# Side-chain changes in a nanobody against a DUF2442 domain-containing protein

The target is a DUF2442 domain-containing protein, with this sequence: MILNITNVEYLGDYSLLCLFNNGKKKRVDLTPLLSYPAFEELKDKSKFIQFGLDGTIFWANGADVSPEYLFDHGVDEA

The starting nanobody, numbered sequentially along the chain, is: QVQLQESGGGLVQAGGSLRLSCTASGRGASKYNIGWFRQAPGKEREFVATVNSRGSTTDYADSVKGRFTISRDNAKNTVYLQMNSLKPEDTAVYYCAAGLGRLTSDEENYSYWGQGTQVTVSS

Here is the predicted structure of the unmutated complex.
């Protein structure tokens, strides 16, 4: 099954609530990614919240996060 | 990575109509909110209208509500601004802009901008 993000909600700070095409919901803290050069600009929360969804989560500067990363590093939502 | 091209500007008499087009291309262009801004000579650029990526939610500056309509055709990667009942004070260079995130009238939330198209409304 090819894993995709079908919905994303901002939870504050650097956390997102992701709904996957397999029906799972996960809360994901993206703080660890902010140390990578492509994500440094997103330390500014006003920029972090300006994400798009196209199967993956992406930002205008070219940063993106794979569904697999979000699934593997997320915490299951009740 | 998104390129925007405006078209449809021109000279029109007060009370007339024009339709502006903004064609978007590049990675993920259909996922961007598209807004229209305008700048008259000697004035700051101001918000006109915006539409989300799906075409389902819009917002307008008070000065254009009821006269201007923004719409979106994602099959053509094009956003339209229908301008009716035009007034001389609508004279400006009109810019389309693309941004991600929540729909907003704040130009700082738009990352990509077109070159602009002149609209001149004569009395």
């Amino acid at each position: 099954m090819i894993l995709n993000i079908t919905n994303v909600e901002y939870l504050g700070d650097y956390s997102l609530l992701c709904l996957f095409n397999n029906g799972k919901k996960k809360r994901v803290d993206l703080t660890p990614l902010l140390s990578y050069p492509a994500f440094e600009e997103l330390k500014d929360k006003s920029k972090f919240i300006q994400f798009g969804l196209d199967g993956t989560i992406f930002w205008a500067n070219g940063a993106d996060v794979s569904p697999e990363y979000l699934f593997d590093h997320g915490v299951d939502e009740a | 990575q998104v390129q925007l091209q405006e078209s449809g500007g021109g000279l029109v008499q007060a009370g007339g109509s024009l339709r502006l087009s903004c064609t978007a291309s590049g990675r993920g262009a259909s996922k961007y909110n598209i807004g229209w801004f305008r700048q008259a000579p000697g004035k700051e650029r101001e918000f006109v209208a915006t539409v989300n990526s799906r075409g389902s939610t819009t917002d307008y500056a008070d000065s254009v509500k009821g006269r201007f309509t923004i719409s979106r055709d994602n099959a053509k990667n094009t956003v339209y601004l229908q301008m009716n009942s035009l007034k001389p004070e609508d004279t400006a260079v009109y810019y389309c802009a693309a941004g991600l995130g929540r729909l907003t009238s704040d130009e700082e939330n738009y990352s990509y901008w077109g070159q602009g198209t002149q609209v001149t409304v004569s009395s």

Every structure and every binding effect described here is computed, not measured in a laboratory.

## Lysine in place of Asn109

Asn109 lies in CDR3 of the nanobody and is polar but uncharged. What happens if a longer, positively charged lysine takes its place?

The change is predicted to weaken binding, so the starting design remains the reference. Neither design settles into a reliable modelled position on the target, so there are no contacts to explain the loss.

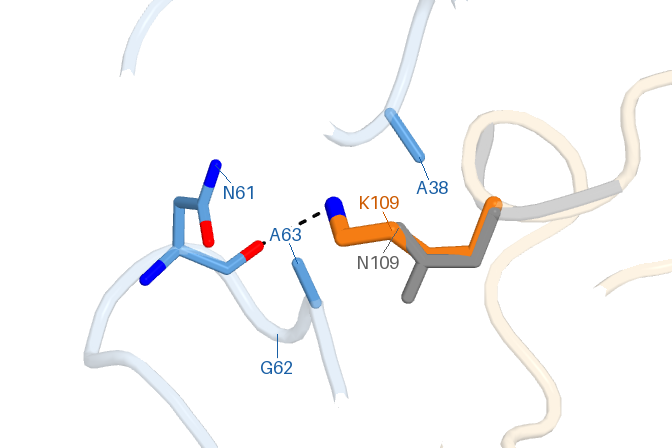
Close-up of lysine in place of Asn109, with target residues Ala38, Asn61, Gly62 and Ala63; the old side chain is gray, the new one orange and the target blue. In every panel, a dashed line is a polar contact in that particular model; the text follows the consensus of the predictions, so the two can differ.

## Alanine in place of Gly101

Gly101, also in CDR3, has no side chain. Does adding a single methyl group help or hurt?

Predicted binding is reduced, and the reference stays. The modelled placement is again uncertain before and after. A glycine gives a loop freedom that alanine restricts, which may matter here, but no contact confirms it.

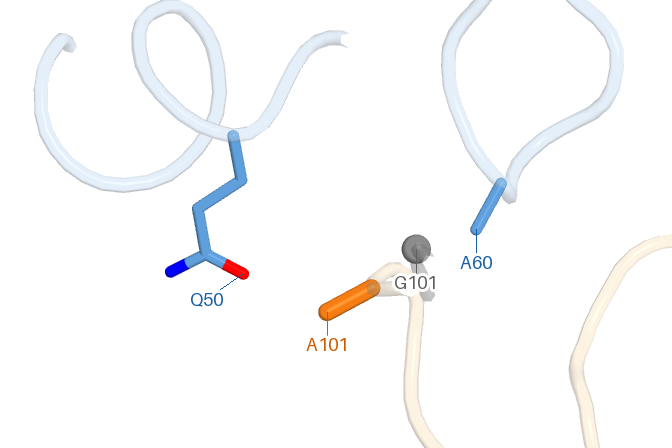
Close-up of alanine in place of Gly101, with target residues Gln50 and Ala60.

## Isoleucine in place of Tyr32

Tyr32 sits in CDR1. Isoleucine keeps a greasy side chain but gives up the aromatic ring and the hydroxyl. Is the ring worth keeping?

The calculation disfavors the change, and Tyr32 is retained in the reference. Without a dependable pose for either version, the cause stays open; losing the ring or the hydroxyl could each contribute.

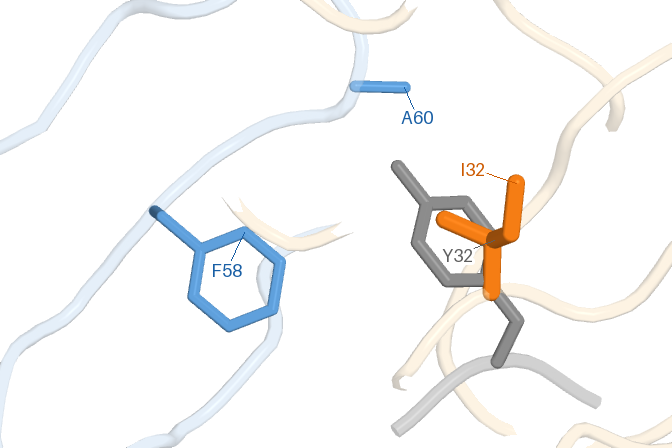
Close-up of isoleucine in place of Tyr32, with target residues Phe58 and Ala60.

## Methionine in place of Leu100

Leu100 is a nonpolar CDR3 residue. Methionine is nonpolar too, but unbranched and more flexible. Are the two interchangeable?

Not by this prediction: the modelled interaction gets weaker, and the reference keeps leucine. Hydrophobic character alone is evidently not enough, though the uncertain poses do not show what else counts.

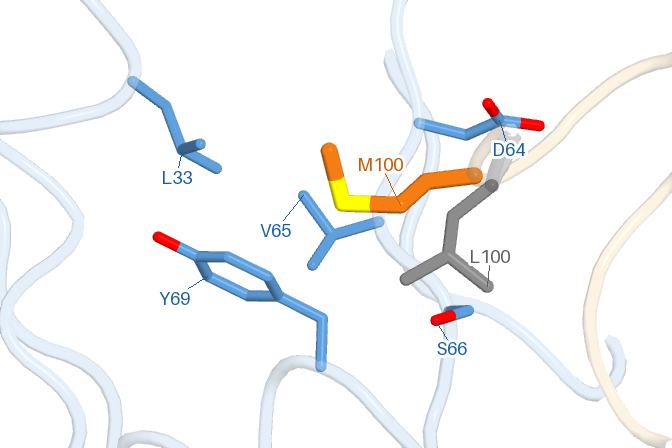
Close-up of methionine in place of Leu100, with target residues Leu33, Asp64, Val65, Ser66 and Tyr69.

## Threonine in place of Leu100

At the same position, threonine is branched like leucine, but shorter and partly polar. How does that compare?

This variant is also predicted to bind less well than the reference, which is unchanged. A smaller, more polar side chain may offer less nonpolar surface, but again no trustworthy contacts are available to test the idea.

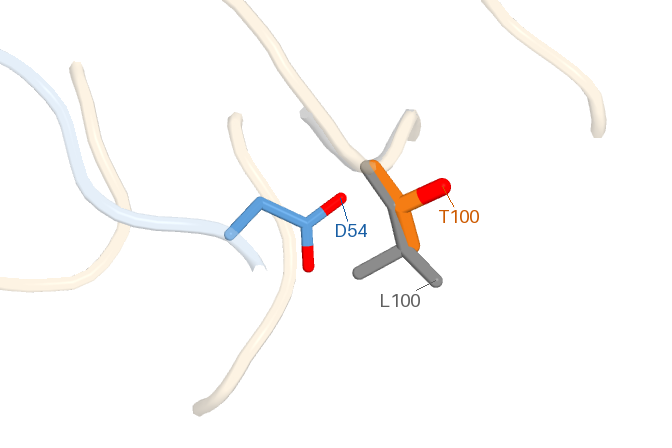
Close-up of threonine in place of Leu100, with target residue Asp54.

## Asparagine in place of Lys31

Lys31 is a positively charged CDR1 residue. Asparagine is shorter and neutral. Does the charge matter?

The change is predicted to destabilize the complex, so Lys31 stays in the reference. Loss of charge or of length could be responsible; with no settled pose on either side, the contacts cannot separate them.

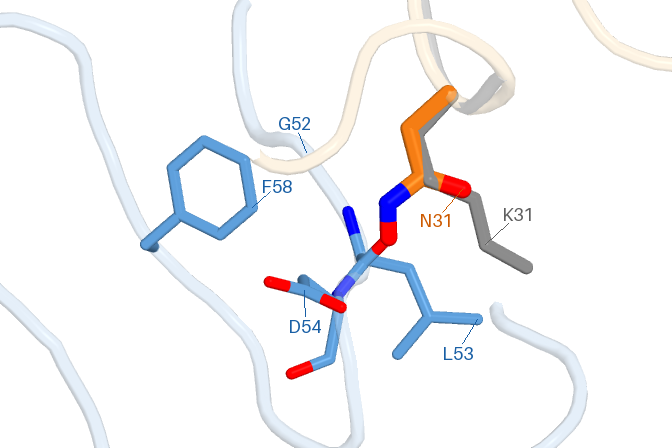
Close-up of asparagine in place of Lys31, with target residues Gly52, Leu53, Asp54 and Phe58.

## Phenylalanine in place of Tyr112

Tyr112 is near the end of CDR3. Phenylalanine keeps the ring and removes only the hydroxyl. Is that hydroxyl useful?

Predicted binding is improved without it, and this variant becomes the new reference. The starting tyrosine has no reliable modelled contacts, whereas Phe112 makes a slight contact with the target's Ala60. A purely nonpolar ring probably suits that small nonpolar neighbor better, though so light a touch explains only part of the gain.

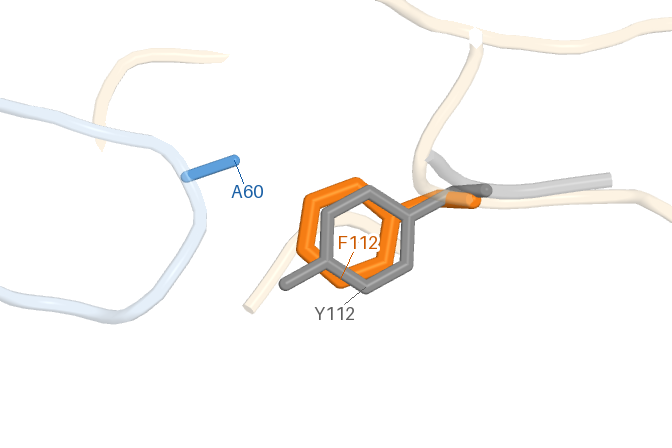
Close-up of phenylalanine in place of Tyr112, with target residue Ala60.

## Phenylalanine in place of Leu100

With Phe112 now in the reference, what does a bulkier, aromatic side chain do at position 100?

It is predicted to weaken binding greatly, and the reference stands. There, Leu100 lies against the target's Phe51, Gly52, Phe58, Trp59 and Ala60. With phenylalanine, the model no longer finds a dependable pose. The larger ring may not fit where leucine does.

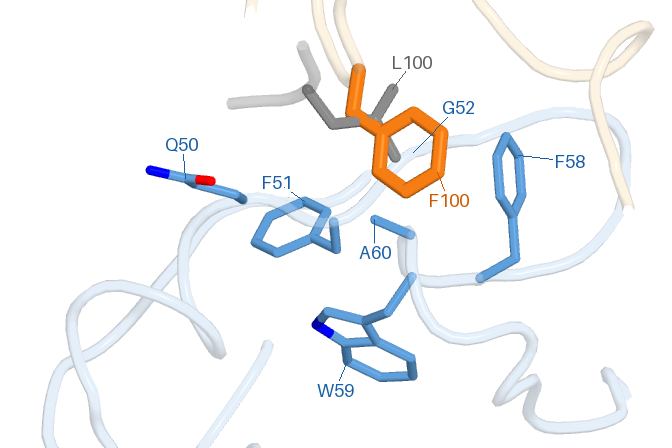
Close-up of phenylalanine in place of Leu100, with target residues Gln50, Phe51, Gly52, Phe58, Trp59 and Ala60.

## Tyrosine in place of Lys31

Tyrosine swaps the flexible, charged chain of Lys31 for a neutral aromatic one. Can a ring do the job in CDR1?

The calculation strongly disfavors it, so lysine remains. In the reference, Lys31 rests against the target's Asp54 and Phe58; the tyrosine variant has no reliable pose. A positive charge near Asp54 is plausibly favorable, and tyrosine cannot supply it.

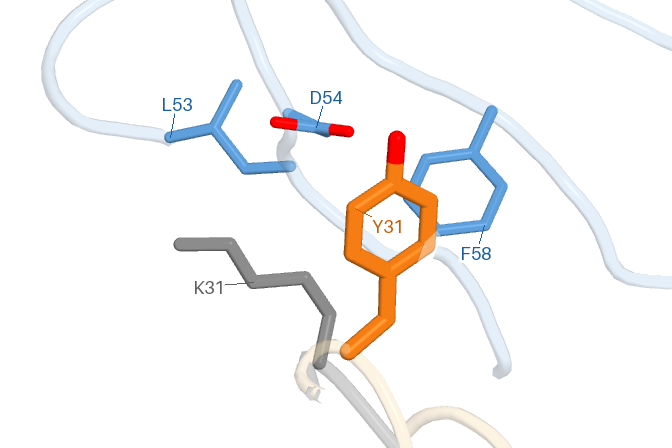
Close-up of tyrosine in place of Lys31, with target residues Leu53, Asp54 and Phe58.

## Alanine in place of Gly99

Gly99 begins the stretch of CDR3 examined here. Does a methyl group do any good at this position?

Yes: the modelled interaction gets stronger, and the variant becomes the reference. Yet neither Gly99 nor Ala99 holds a steady contact with the target. Nearby, Asn109 trades a side-chain hydrogen bond to the target's Gln50 for one made by its backbone. That exchange does not clearly explain the gain; a less flexible loop is one possibility.

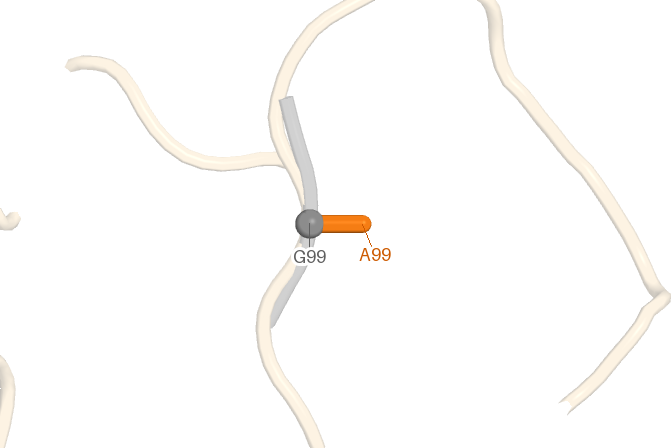
Close-up of alanine in place of Gly99, with no target residue close enough to be drawn.

## Lysine in place of Ser111

Ser111 is small and polar, next to Phe112. What follows from putting a long, charged side chain there?

The complex is predicted to be much less stable, and the reference is kept. Ser111 makes only a glancing contact with the target's Ala60, and the lysine variant loses any dependable pose. Length and charge probably sit poorly beside a small nonpolar residue.

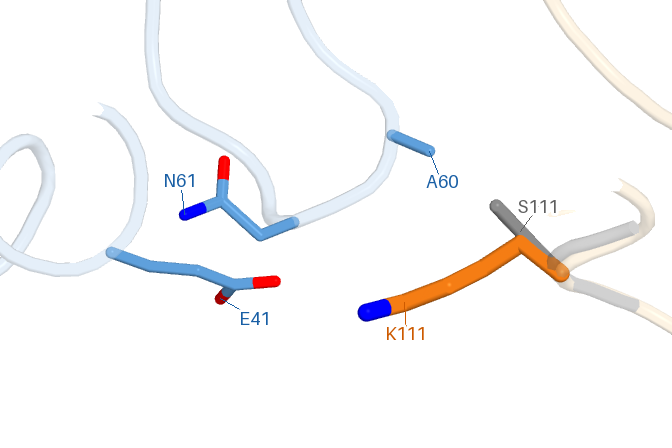
Close-up of lysine in place of Ser111, with target residues Glu41, Ala60 and Asn61.

## Arginine in place of Gly28

Gly28 is in CDR1, where arginine would add a long side chain with a positive charge. Is this a good place for it?

The change is predicted to strengthen binding by a large margin, and the variant becomes the reference. Gly28 only grazes the target's Asp54 and Phe58. Arg28 lies firmly against both and forms salt bridges with Asp54 and Asp64. Lys31 also gains a salt bridge with Asp54, and Asn109 returns to a side-chain hydrogen bond with Gln50, losing its backbone one. Opposite charges are the likeliest reason for the improvement.

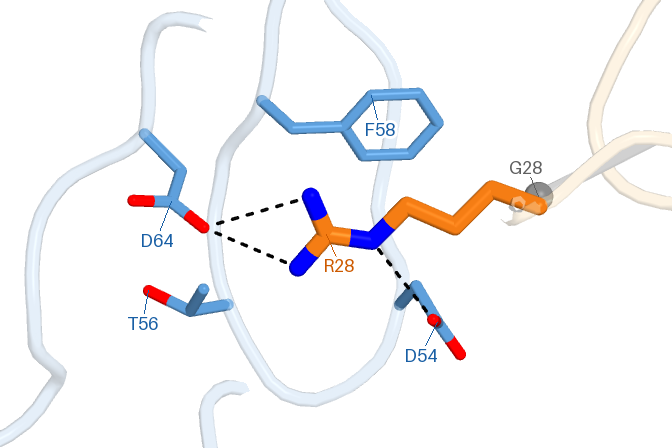
Close-up of arginine in place of Gly28, with target residues Asp54, Thr56, Phe58 and Asp64.

## Lysine in place of Leu100

If positive charge can help in CDR1, does it also help at position 100 in CDR3?

Predicted binding is sharply reduced, and leucine stays in the reference. Leu100 is packed against Phe51, Gly52, Phe58, Trp59 and Ala60 of the target, while the lysine variant has no reliable pose. A charged group is likely to be costly in such largely nonpolar surroundings.

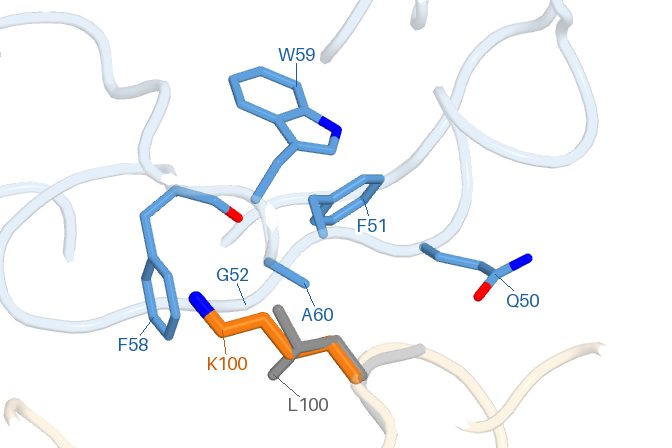
Close-up of lysine in place of Leu100, with target residues Gln50, Phe51, Gly52, Phe58, Trp59 and Ala60.

## Glutamine in place of Lys31

Glutamine is fairly long and polar, but neutral. Now that Arg28 is present, is the charge on Lys31 still needed?

It seems so: the variant is predicted to bind less well, and the reference holds. Lys31 touches the target's Asp54 and Phe58 and has a salt bridge with Asp54. Gln31 keeps only the contact with Phe58, so the missing charge is a reasonable explanation.

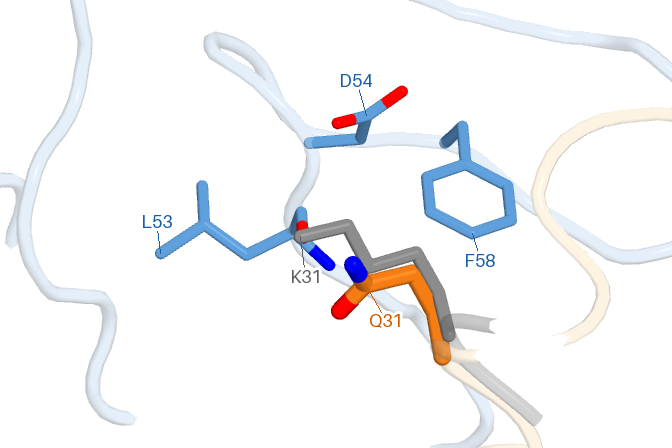
Close-up of glutamine in place of Lys31, with target residues Leu53, Asp54 and Phe58.

## Tyrosine in place of Lys31, with Arg28 present

Tyrosine returns to position 31, this time alongside Arg28. Does the new setting change the answer?

The change is still disfavored by the calculation, and Lys31 is carried on. Here Tyr31 does have a modelled pose, touching the target's Leu53 as well as Asp54 and Phe58, but the salt bridge with Asp54 is gone. The added contact apparently does not repay the lost charge pairing.

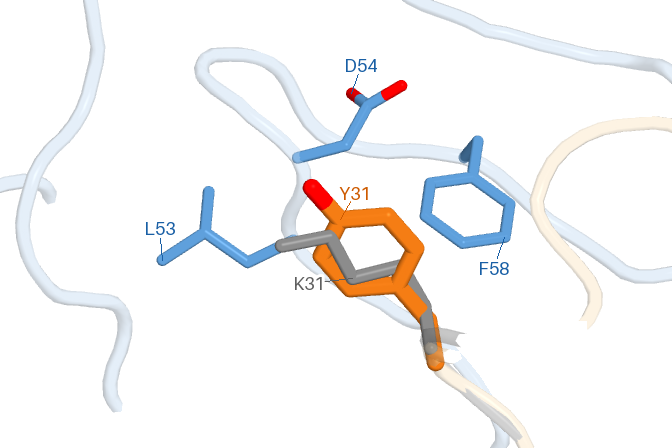
Close-up of tyrosine in place of Lys31 with Arg28 present, with target residues Leu53, Asp54 and Phe58.

## Phenylalanine in place of Leu100, with Arg28 present

Does the reference with Arg28 tolerate the larger ring at position 100?

The modelled interaction becomes far weaker, so the reference is unchanged. Phe100 gains contact with the target's Gln50 but loses Trp59. Elsewhere, Lys31 loses its salt bridge with Asp54, and Asn109 its hydrogen bond to Gln50. Tyr32 shifts from Phe58 to Ala60, where its side chain bonds to the backbone, and Phe112 reaches Asn61. The bulkier ring probably forces this rearrangement, whose new contacts do not make up for the losses.

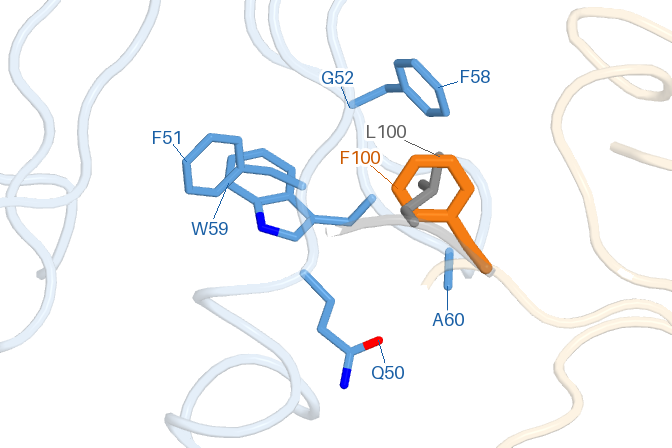
Close-up of phenylalanine in place of Leu100 with Arg28 present, with target residues Gln50, Phe51, Gly52, Phe58, Trp59 and Ala60.

## Aspartate in place of Gly101

Aspartate brings both bulk and negative charge to Gly101. Can CDR3 accept them?

The complex is predicted to be strongly destabilized, and glycine remains in the reference. Gly101 lightly touches the target's Ile49, Gln50 and Phe51; Asp101 presses on Gln50 alone, and Asn109 no longer packs there. An added side chain likely crowds this spot, which also fits the loss seen with alanine.

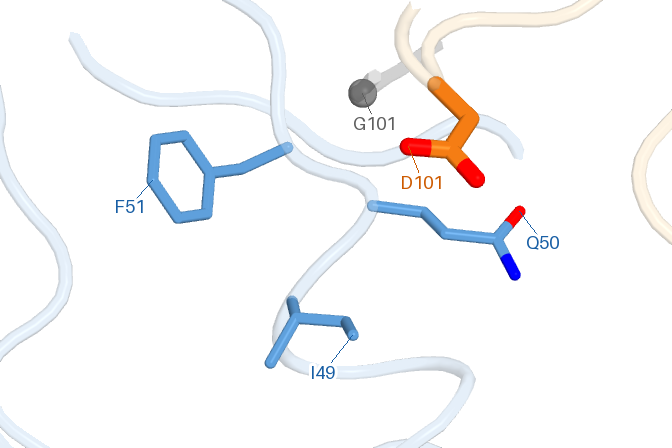
Close-up of aspartate in place of Gly101, with target residues Ile49, Gln50 and Phe51.

## The best design and what this target wants

The best predicted design carries phenylalanine at 112, alanine at 99 and arginine at 28: QVQLQESGGGLVQAGGSLRLSCTASGRRASKYNIGWFRQAPGKEREFVATVNSRGSTTDYADSVKGRFTISRDNAKNTVYLQMNSLKPEDTAVYYCAAALGRLTSDEENYSFWGQGTQVTVSS

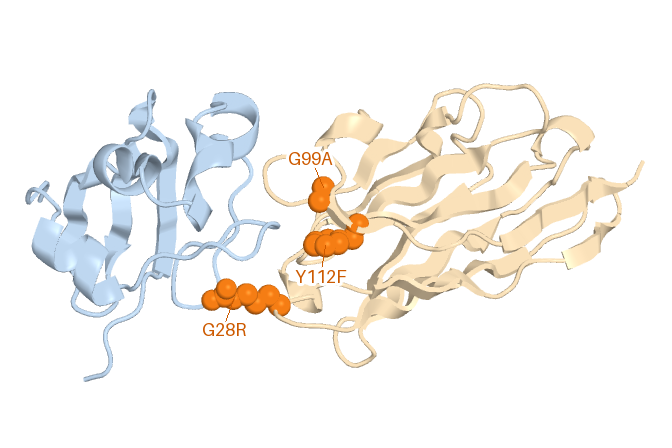
The whole final complex, with the target pale blue, the binder pale orange and the side chains that differ from the start as orange spheres.

It is predicted to bind far better than the starting nanobody, and its modelled interface is confident. The predictions favor two kinds of contact.

The first is positive charge in CDR1. Arg28 and Lys31 both pair with the target's Asp54, and Arg28 also reaches Asp64, as does Arg27, which was never varied. At position 31, asparagine, glutamine and tyrosine are all predicted to be worse, so a neutral side chain is best avoided there. Tyr32 packs on Phe58; isoleucine is disfavored in its place, though that comparison lacked a reliable pose.

The second is a well-fitted nonpolar contact in CDR3. Leu100 meets Phe51, Gly52, Phe58, Trp59 and Ala60, and methionine, threonine, phenylalanine and lysine all do worse. Leucine's particular size and shape seem to matter, not just its greasiness. Phe112 adds a nonpolar ring against Ala60.

Around these, the predictions favor restraint. Position 101 is best left as glycine, and lysine is best kept away from position 111. Asn109 contacts Gln50 and is worth keeping, although its only replacement, lysine, was tried before a dependable pose existed. Alanine at 99 helps for reasons the contacts do not reveal.